# Nanobody variants against a STAS/SEC14 domain-containing protein

Target, a STAS/SEC14 domain-containing protein: MEPSERWLLRVEDGVLVVEFPHGTGLSPADGEALLDRWRDVATPSAVEAVVIVVRTSRACSDAGRRALRESAQIAVARGVDRFAVVGERSKRQFLKRTIDVEDVEVEAFNDPSAAATWASPPDSDSSLTIEPTL

Starting nanobody, numbered sequentially rather than by an antibody scheme: EVQLLESGGGEVQPGGSLRLSCAASGFTFSRYYMSWYRQAPGKQREWVSTIDTNGGTYLAESVKGRFTISRDNAKNTLYLQMSSLRAEDTAVYYCAAVGALEGSESLKRYWGQGTLVTVKP

Here is the predicted structure of the unmutated complex.
């Protein structure tokens, strides 16, 4: 599986972090791989929040947008109650439009550290760290 | 009007089985992710299981191997087959649905009223 090697997905302290590094695209094949990976990593632990960090300037395909929307649907169906979206203004606007779930908080951030703090459970001792974007 | 109506709850001995049903109406059932949650007395509501629009299933670790989620899109019905029941499975079980609002890309989550499952000590 080669199309998804640039995007990253991890779970830490009930927070799922999805990152799209510089130069990453979300092709139709990437969308299917993301959904498969999401299904695998979310199974073993409770996830309450998602942080999506978009570092790439590349546009998202229609299939990629639909995959992100379906990923959000899965997350909410499994108990997620908040999304933090991080990126440039256009990317944050795109993500908020794509993830718009009426009874779930979607908050936009410039700074990944602020998003991590906001998304972390109130009683967590662990420090969720997400690298700053240039 | 969206409605989710759970049934099949009741009292059961440890090790027993129950099948919960959730009858859905007011939306295109096949286009919605369907889930079961439960809430034990004095506890927060917790996710139990989800089935996606393509039949993919997800289970909480605590119920893996004992519970099976399924759906019948022709009958607009969600099921939870519970076996090897334990005292800690005692809870009100809730049906939930997540899908697109009509004419919008917005998603909405809907809840049923719940059905009580009691596993006797």
């Amino acid at each position: 599986m080669e199309p998804s090697e640039r995007w990253l997905l991890r779970v830490e302290d009930g927070v799922l972090v999805v990152e799209f590094p510089h130069g990453t695209g979300l092709s139709p094949a990437d969308g299917e791989a993301l959904l498969d990976r999401w299904r695998d990593v979310a199974t073993p632990s409770a996830v309450e929040a998602v942080v999506i960090v978009v570092r790439t300037s590349r546009a998202c395909s229609d299939a990629g947008r639909r995959a992100l929307r379906e990923s959000a649907q899965i997350a909410v169906a499994r108990g997620v109650d908040r999304f933090a979206v991080v990126g440039e203004r256009s990317k944050r606007q795109f993500l908020k439009r794509t993830i718009d779930v009426e009874d779930v908080e979607v908050e936009a951030f410039n700074d990944p550290s602020a998003a991590a703090t906001w998304a972390s459970p109130p009683d967590s001792d662990s420090s969720l760290t997400i690298e700053p974007t240039l | 009007e969206v409605q989710l109506l759970e049934s099949g709850g009741g009292e059961v001995q440890p090790g027993g089985s129950l099948r919960l049903s959730c009858a859905a109406s007011g939306f295109t059932f096949s286009r919605y992710y369907m889930s079961w949650y439960r809430q034990a007395p004095g506890k927060q509501r917790e996710w139990v299981s989800t089935i996606d629009t393509n039949g993919g299933t997800y289970l909480a670790e605590s119920v893996k191997g004992r519970f099976t989620i399924s759906r019948d899109n022709a009958k607009n019905t969600l099921y939870l087959q519970m076996s090897s029941l334990r005292a800690e499975d005692t809870a009100v079980y809730y049906c939930a649905a997540v899908g697109a609002l009509e004419g919008s890309e917005s998603l909405k989550r809907y809840w049923g009223q719940g059905t009580l499952v009691t596993v006797k000590p």

All structures were computer models, and effects on binding were predicted by scoring them, not measured.

## CDR3 contacts with Val76 and Glu102

The first design carried R109N in CDR3, replacing an arginine that lay against target Val76 and hydrogen-bonded to its backbone. Predicted binding was reduced, and the starting nanobody remained the parent, the best design so far. The variant could not be placed reliably, but asparagine may be too short and polar to supply arginine's packing.

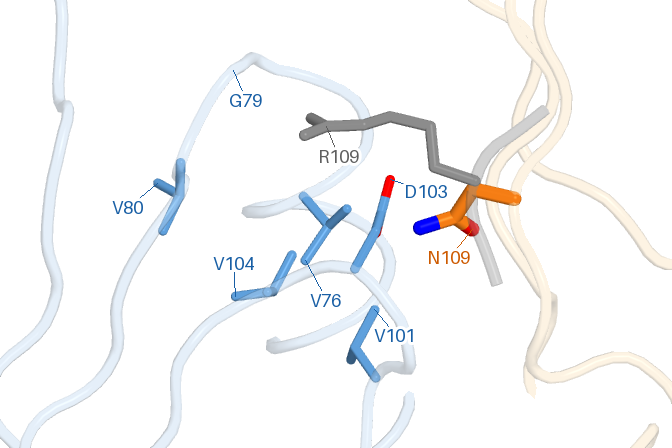
R109N overlaid on the parent's pose, with the old side chain gray, the new one orange, and target residues including Val76, Val101 and Asp103 blue. Here and below, any dashes link polar atoms that lie close in one sampled model; only those that persist from model to model count as bonds in the text.

K108D reversed the charge of the neighboring lysine, which formed a salt bridge with target Glu102. Computed binding went down. No dependable pose emerged, though repulsion between the aspartate and this acidic target loop was a plausible cause.

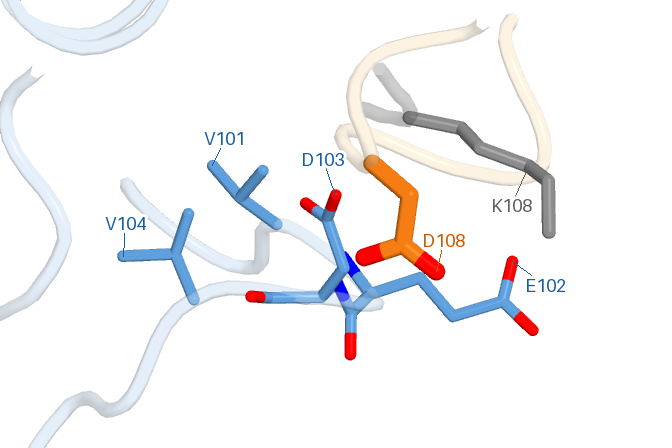
K108D overlaid on the parent's pose, near target Glu102 and Asp103.

Binder Val98, early in CDR3, rested on target Gln73, Val76 and Ala77, and its backbone hydrogen-bonded to Gln73. The V98M design was inferior by the score. Its placement was uncertain; the longer methionine may not have fitted so close to the target helix.

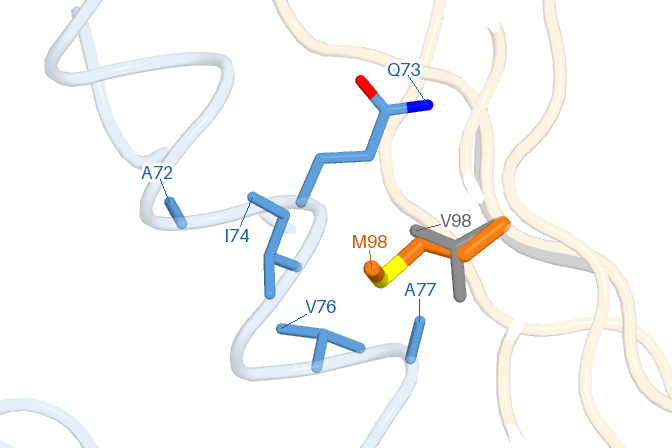
V98M overlaid on the parent's pose, beside target Gln73, Val76 and Ala77.

## CDR2 near Arg78

Y58D replaced a CDR2 tyrosine that leaned on target Arg78. Computed binding went up sharply, and this design became the parent. Asp58 formed a salt bridge with Arg78 and contacted target Thr43, suggesting that a negative charge suited this basic spot better than an aromatic ring.

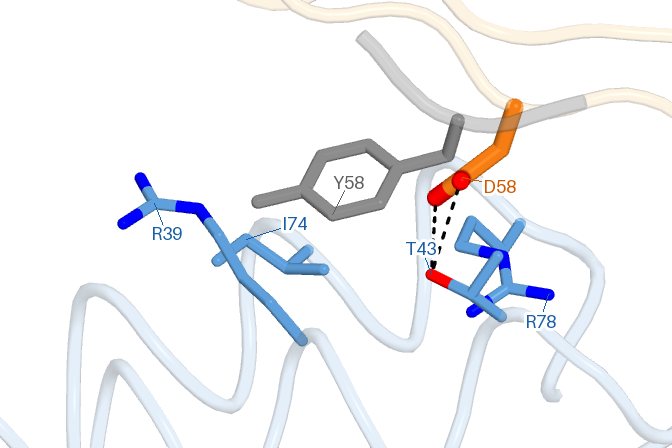
Y58D with target Arg39, Thr43, Ile74 and Arg78.

## The two ends of CDR3

R109Y put an aromatic ring in place of the binder arginine that contacted target Val76. The design was inferior to the new parent by the score. The nanobody adopted a different pose, with Tyr109 against target Leu134, perhaps because the original site could not house a large, rigid ring.

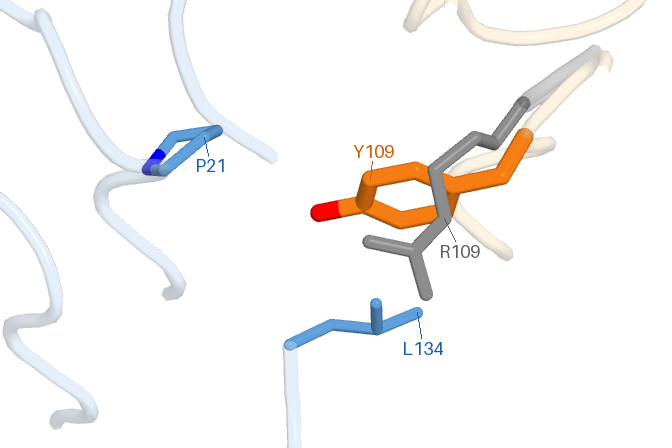
R109Y with target Pro21 and Leu134, the parent overlaid on the variant's pose.

G99L added a side chain to a CDR3 glycine that only grazed target Gln73. Predicted binding was reduced. Leu99 found no stable partner, and binder Tyr33 lost its contacts with target Glu70 and Gln73. Binder Arg109 gained a hydrogen bond to the target's Val80 backbone but stopped packing against Val76. The added bulk probably disturbed how the neighboring residues sat.

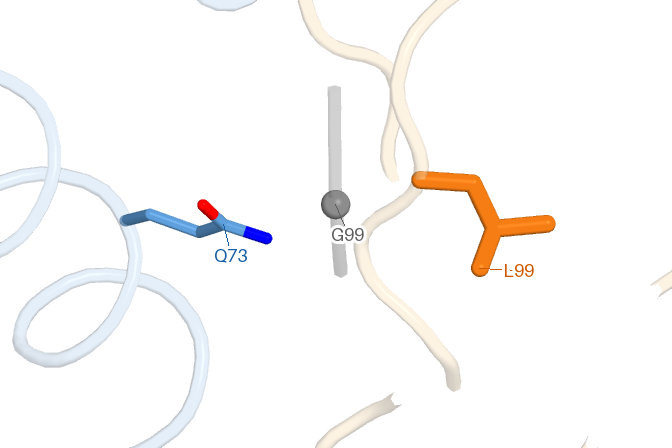
G99L beside target Gln73.

Binder Ala100, which made only marginal contact with target Arg69, was enlarged by A100F. Computed binding went up, and the mutation was carried forward with Y58D. Phe100 packed against target Arg69 and Thr98, likely covering surface that alanine could not reach.

Nearby contacts also shifted. Binder Ser106 moved its hydrogen bond from target Asp100 to the Arg97 backbone, while binder Leu107 gained packing with Val76 and a backbone hydrogen bond with Thr98. Hydrogen bonds from binder Tyr33 to Glu70 and from binder Glu105 to Arg69 were lost.

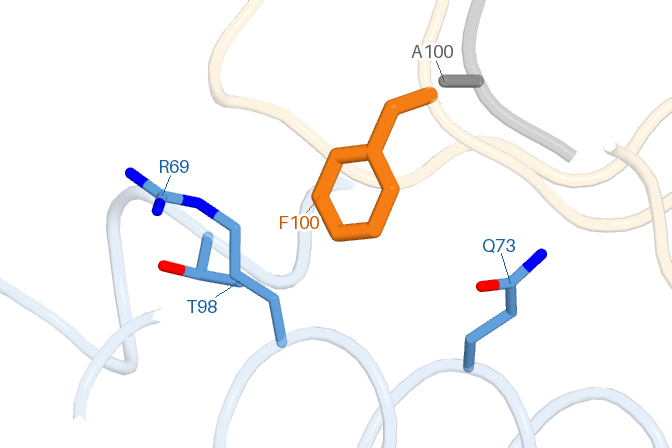
A100F with target Arg69, Gln73 and Thr98.

## CDR2 and CDR1 around Ala77

T50I removed the hydroxyl of a CDR2 threonine that touched target Ala77 and hydrogen-bonded to its backbone. Predicted binding was essentially unchanged, so the parent was kept. Ile50 lay against Ala77 and Arg78, and the extra packing may have offset the missing hydrogen bond.

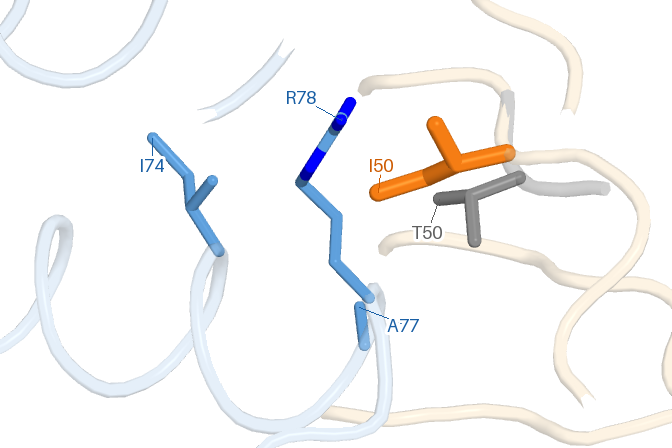
T50I with target Ile74, Ala77 and Arg78.

In CDR1, Y33I replaced a tyrosine that covered target Gln73, Ile74 and Ala77. The design was about level with the parent by the score and was not adopted. Isoleucine reached the same residues, implying that nonpolar contact mattered more here than the ring itself.

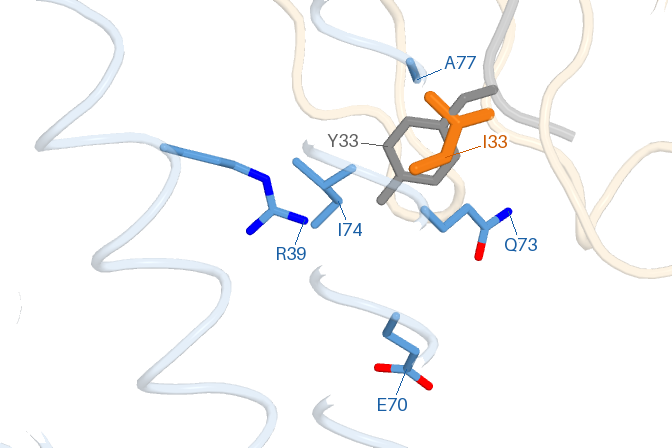
Y33I with target Glu70, Gln73, Ile74 and Ala77.

## CDR3 between the target helix and loop

R109L removed the charge of binder Arg109, which in this parent hydrogen-bonded to the target's Val76 backbone, lay along Val101 and formed a salt bridge with Asp103. Computed binding held about steady, and arginine was retained. Leu109 kept only the Val101 contact, while binder Leu107 and Lys108 lost their links to target Asp100. The contacts did not explain why these losses cost so little.

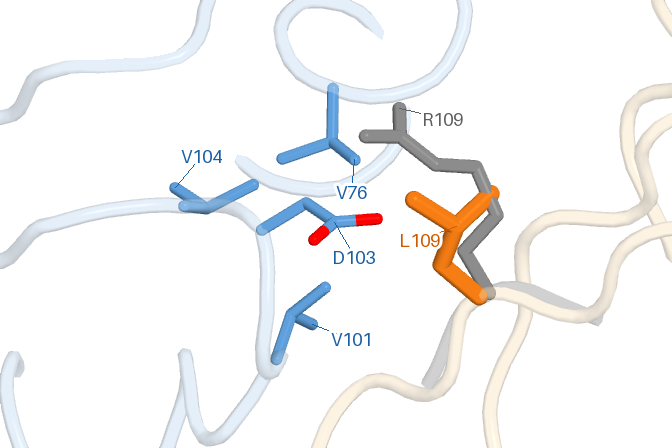
R109L with target Val76, Val101 and Asp103.

R109Q exchanged the same arginine for a neutral amide. Predicted binding was again little changed, and the parent stood. Gln109 also packed against target Val101, so that contact may have mattered more than charge. Asparagine may offer too little nonpolar surface and tyrosine too much bulk, although both were tested in earlier parents.

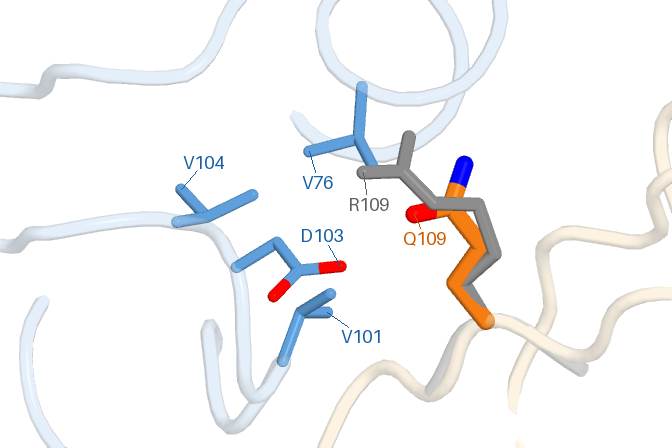
R109Q with target Val76, Val101 and Asp103.

S106L replaced the binder serine that hydrogen-bonded to the backbone of target Arg97. By the score, the design was neither superior nor inferior, and it was set aside. Leu106 only brushed target Arg97, Thr98 and Asp100. Binder Phe100 traded contact with Thr98 for Gln73, and binder Leu107 reached Ile99, possibly compensating for the lost bond.

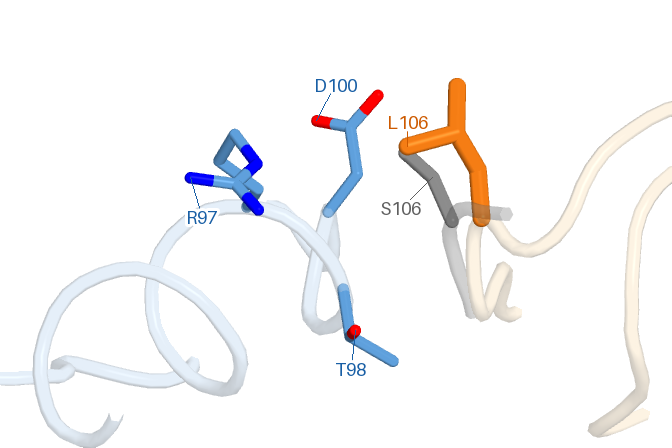
S106L with target Arg97, Thr98 and Asp100.

G99H placed an imidazole ring at the binder glycine that skimmed target Gln73. Computed binding went down steeply, and no reliable pose was obtained. Together with G99L, this suggested that the position lacked room for a large side chain or needed glycine's backbone flexibility.

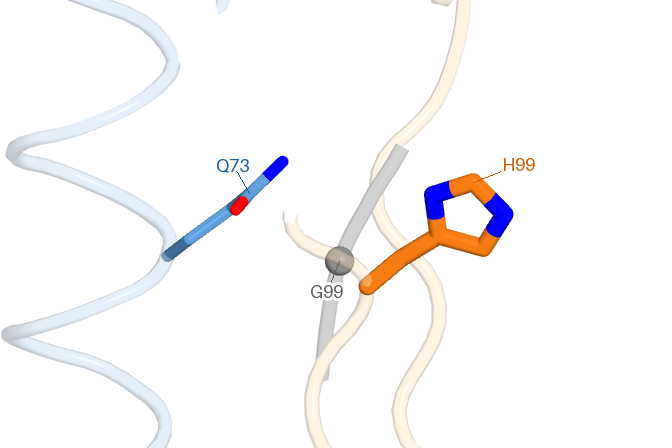
G99H beside target Gln73.

L107I altered a binder leucine that packed against target Ala72, Gln73 and Val76 and paired backbone to backbone with Thr98 and Asp100. Predicted binding stayed about the same, and leucine was kept. Ile107 preserved the backbone bonds, which probably explained the tolerance, and touched Thr98 instead of Val76. Binder Val98 stopped packing against Gln73, while binder Phe100 moved onto it from Thr98.

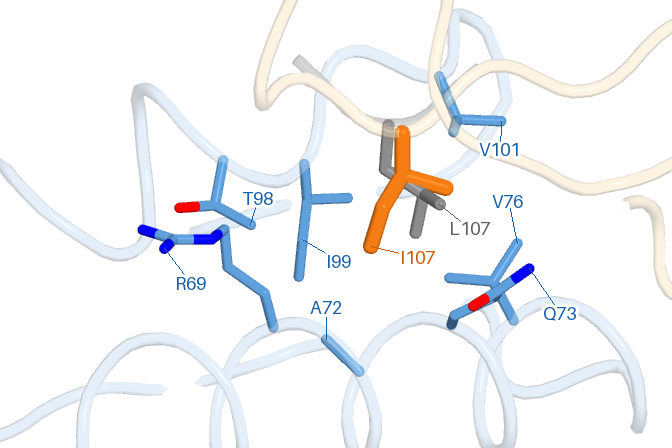
L107I with target Ala72, Gln73, Val76 and Thr98.

## CDR1 beside Gln73

Y32F removed the hydroxyl from a CDR1 tyrosine that scarcely reached target Gln73. Predicted binding was improved, and the mutation was kept. Phe32 made the same faint contact, so the contacts offered no explanation for the gain.

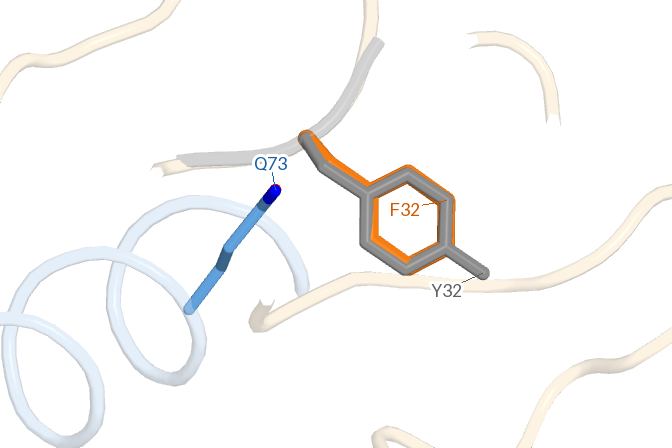
Y32F beside target Gln73.

## The interface as a whole

The best design combined Y32F, Y58D and A100F. It was far superior to the starting nanobody by the score, and its interface was modelled with confidence.

Its sequence: EVQLLESGGGEVQPGGSLRLSCAASGFTFSRFYMSWYRQAPGKQREWVSTIDTNGGTDLAESVKGRFTISRDNAKNTLYLQMSSLRAEDTAVYYCAAVGFLEGSESLKRYWGQGTLVTVKP

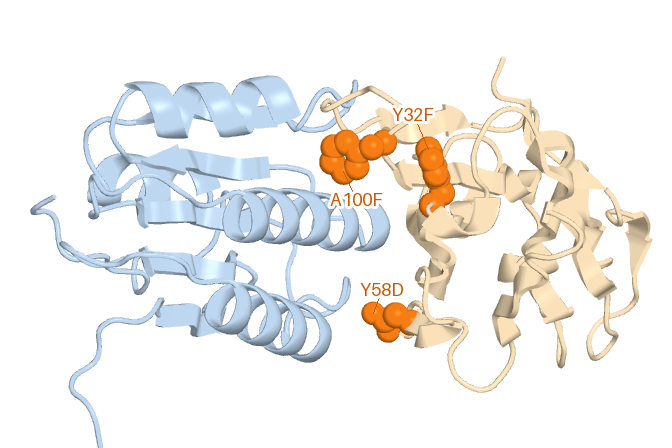
The whole final complex, with the target pale blue, the binder pale orange, and the Y32F, Y58D and A100F side chains as orange spheres.

The predictions favored a binder that covered the target helix from Arg69 to Arg78 and ran CDR3 along the target's Arg97 to Asp103 segment. On the helix, binder position 33 supplied nonpolar packing as tyrosine or isoleucine, compact Val98 sat close in, and Ser35 and Thr50 hydrogen-bonded to the Ala77 backbone, although isoleucine served about equally at 50. Along the other segment, leucine or isoleucine at binder position 107 provided packing and backbone pairing, and Lys108 met an acidic partner. Arginine, leucine and glutamine were comparable at 109, as were serine and leucine at 106.

The largest predicted gain came from aspartate at binder position 58, near target Arg78, although the final model showed only its Thr43 contact and not the salt bridge. Phenylalanine was favored at 100, against target Arg69 and Thr98, and for unclear reasons at 32. The predictions argued against methionine at 98, aspartate at 108, asparagine or tyrosine at 109, and bulky replacements for Gly99, especially histidine.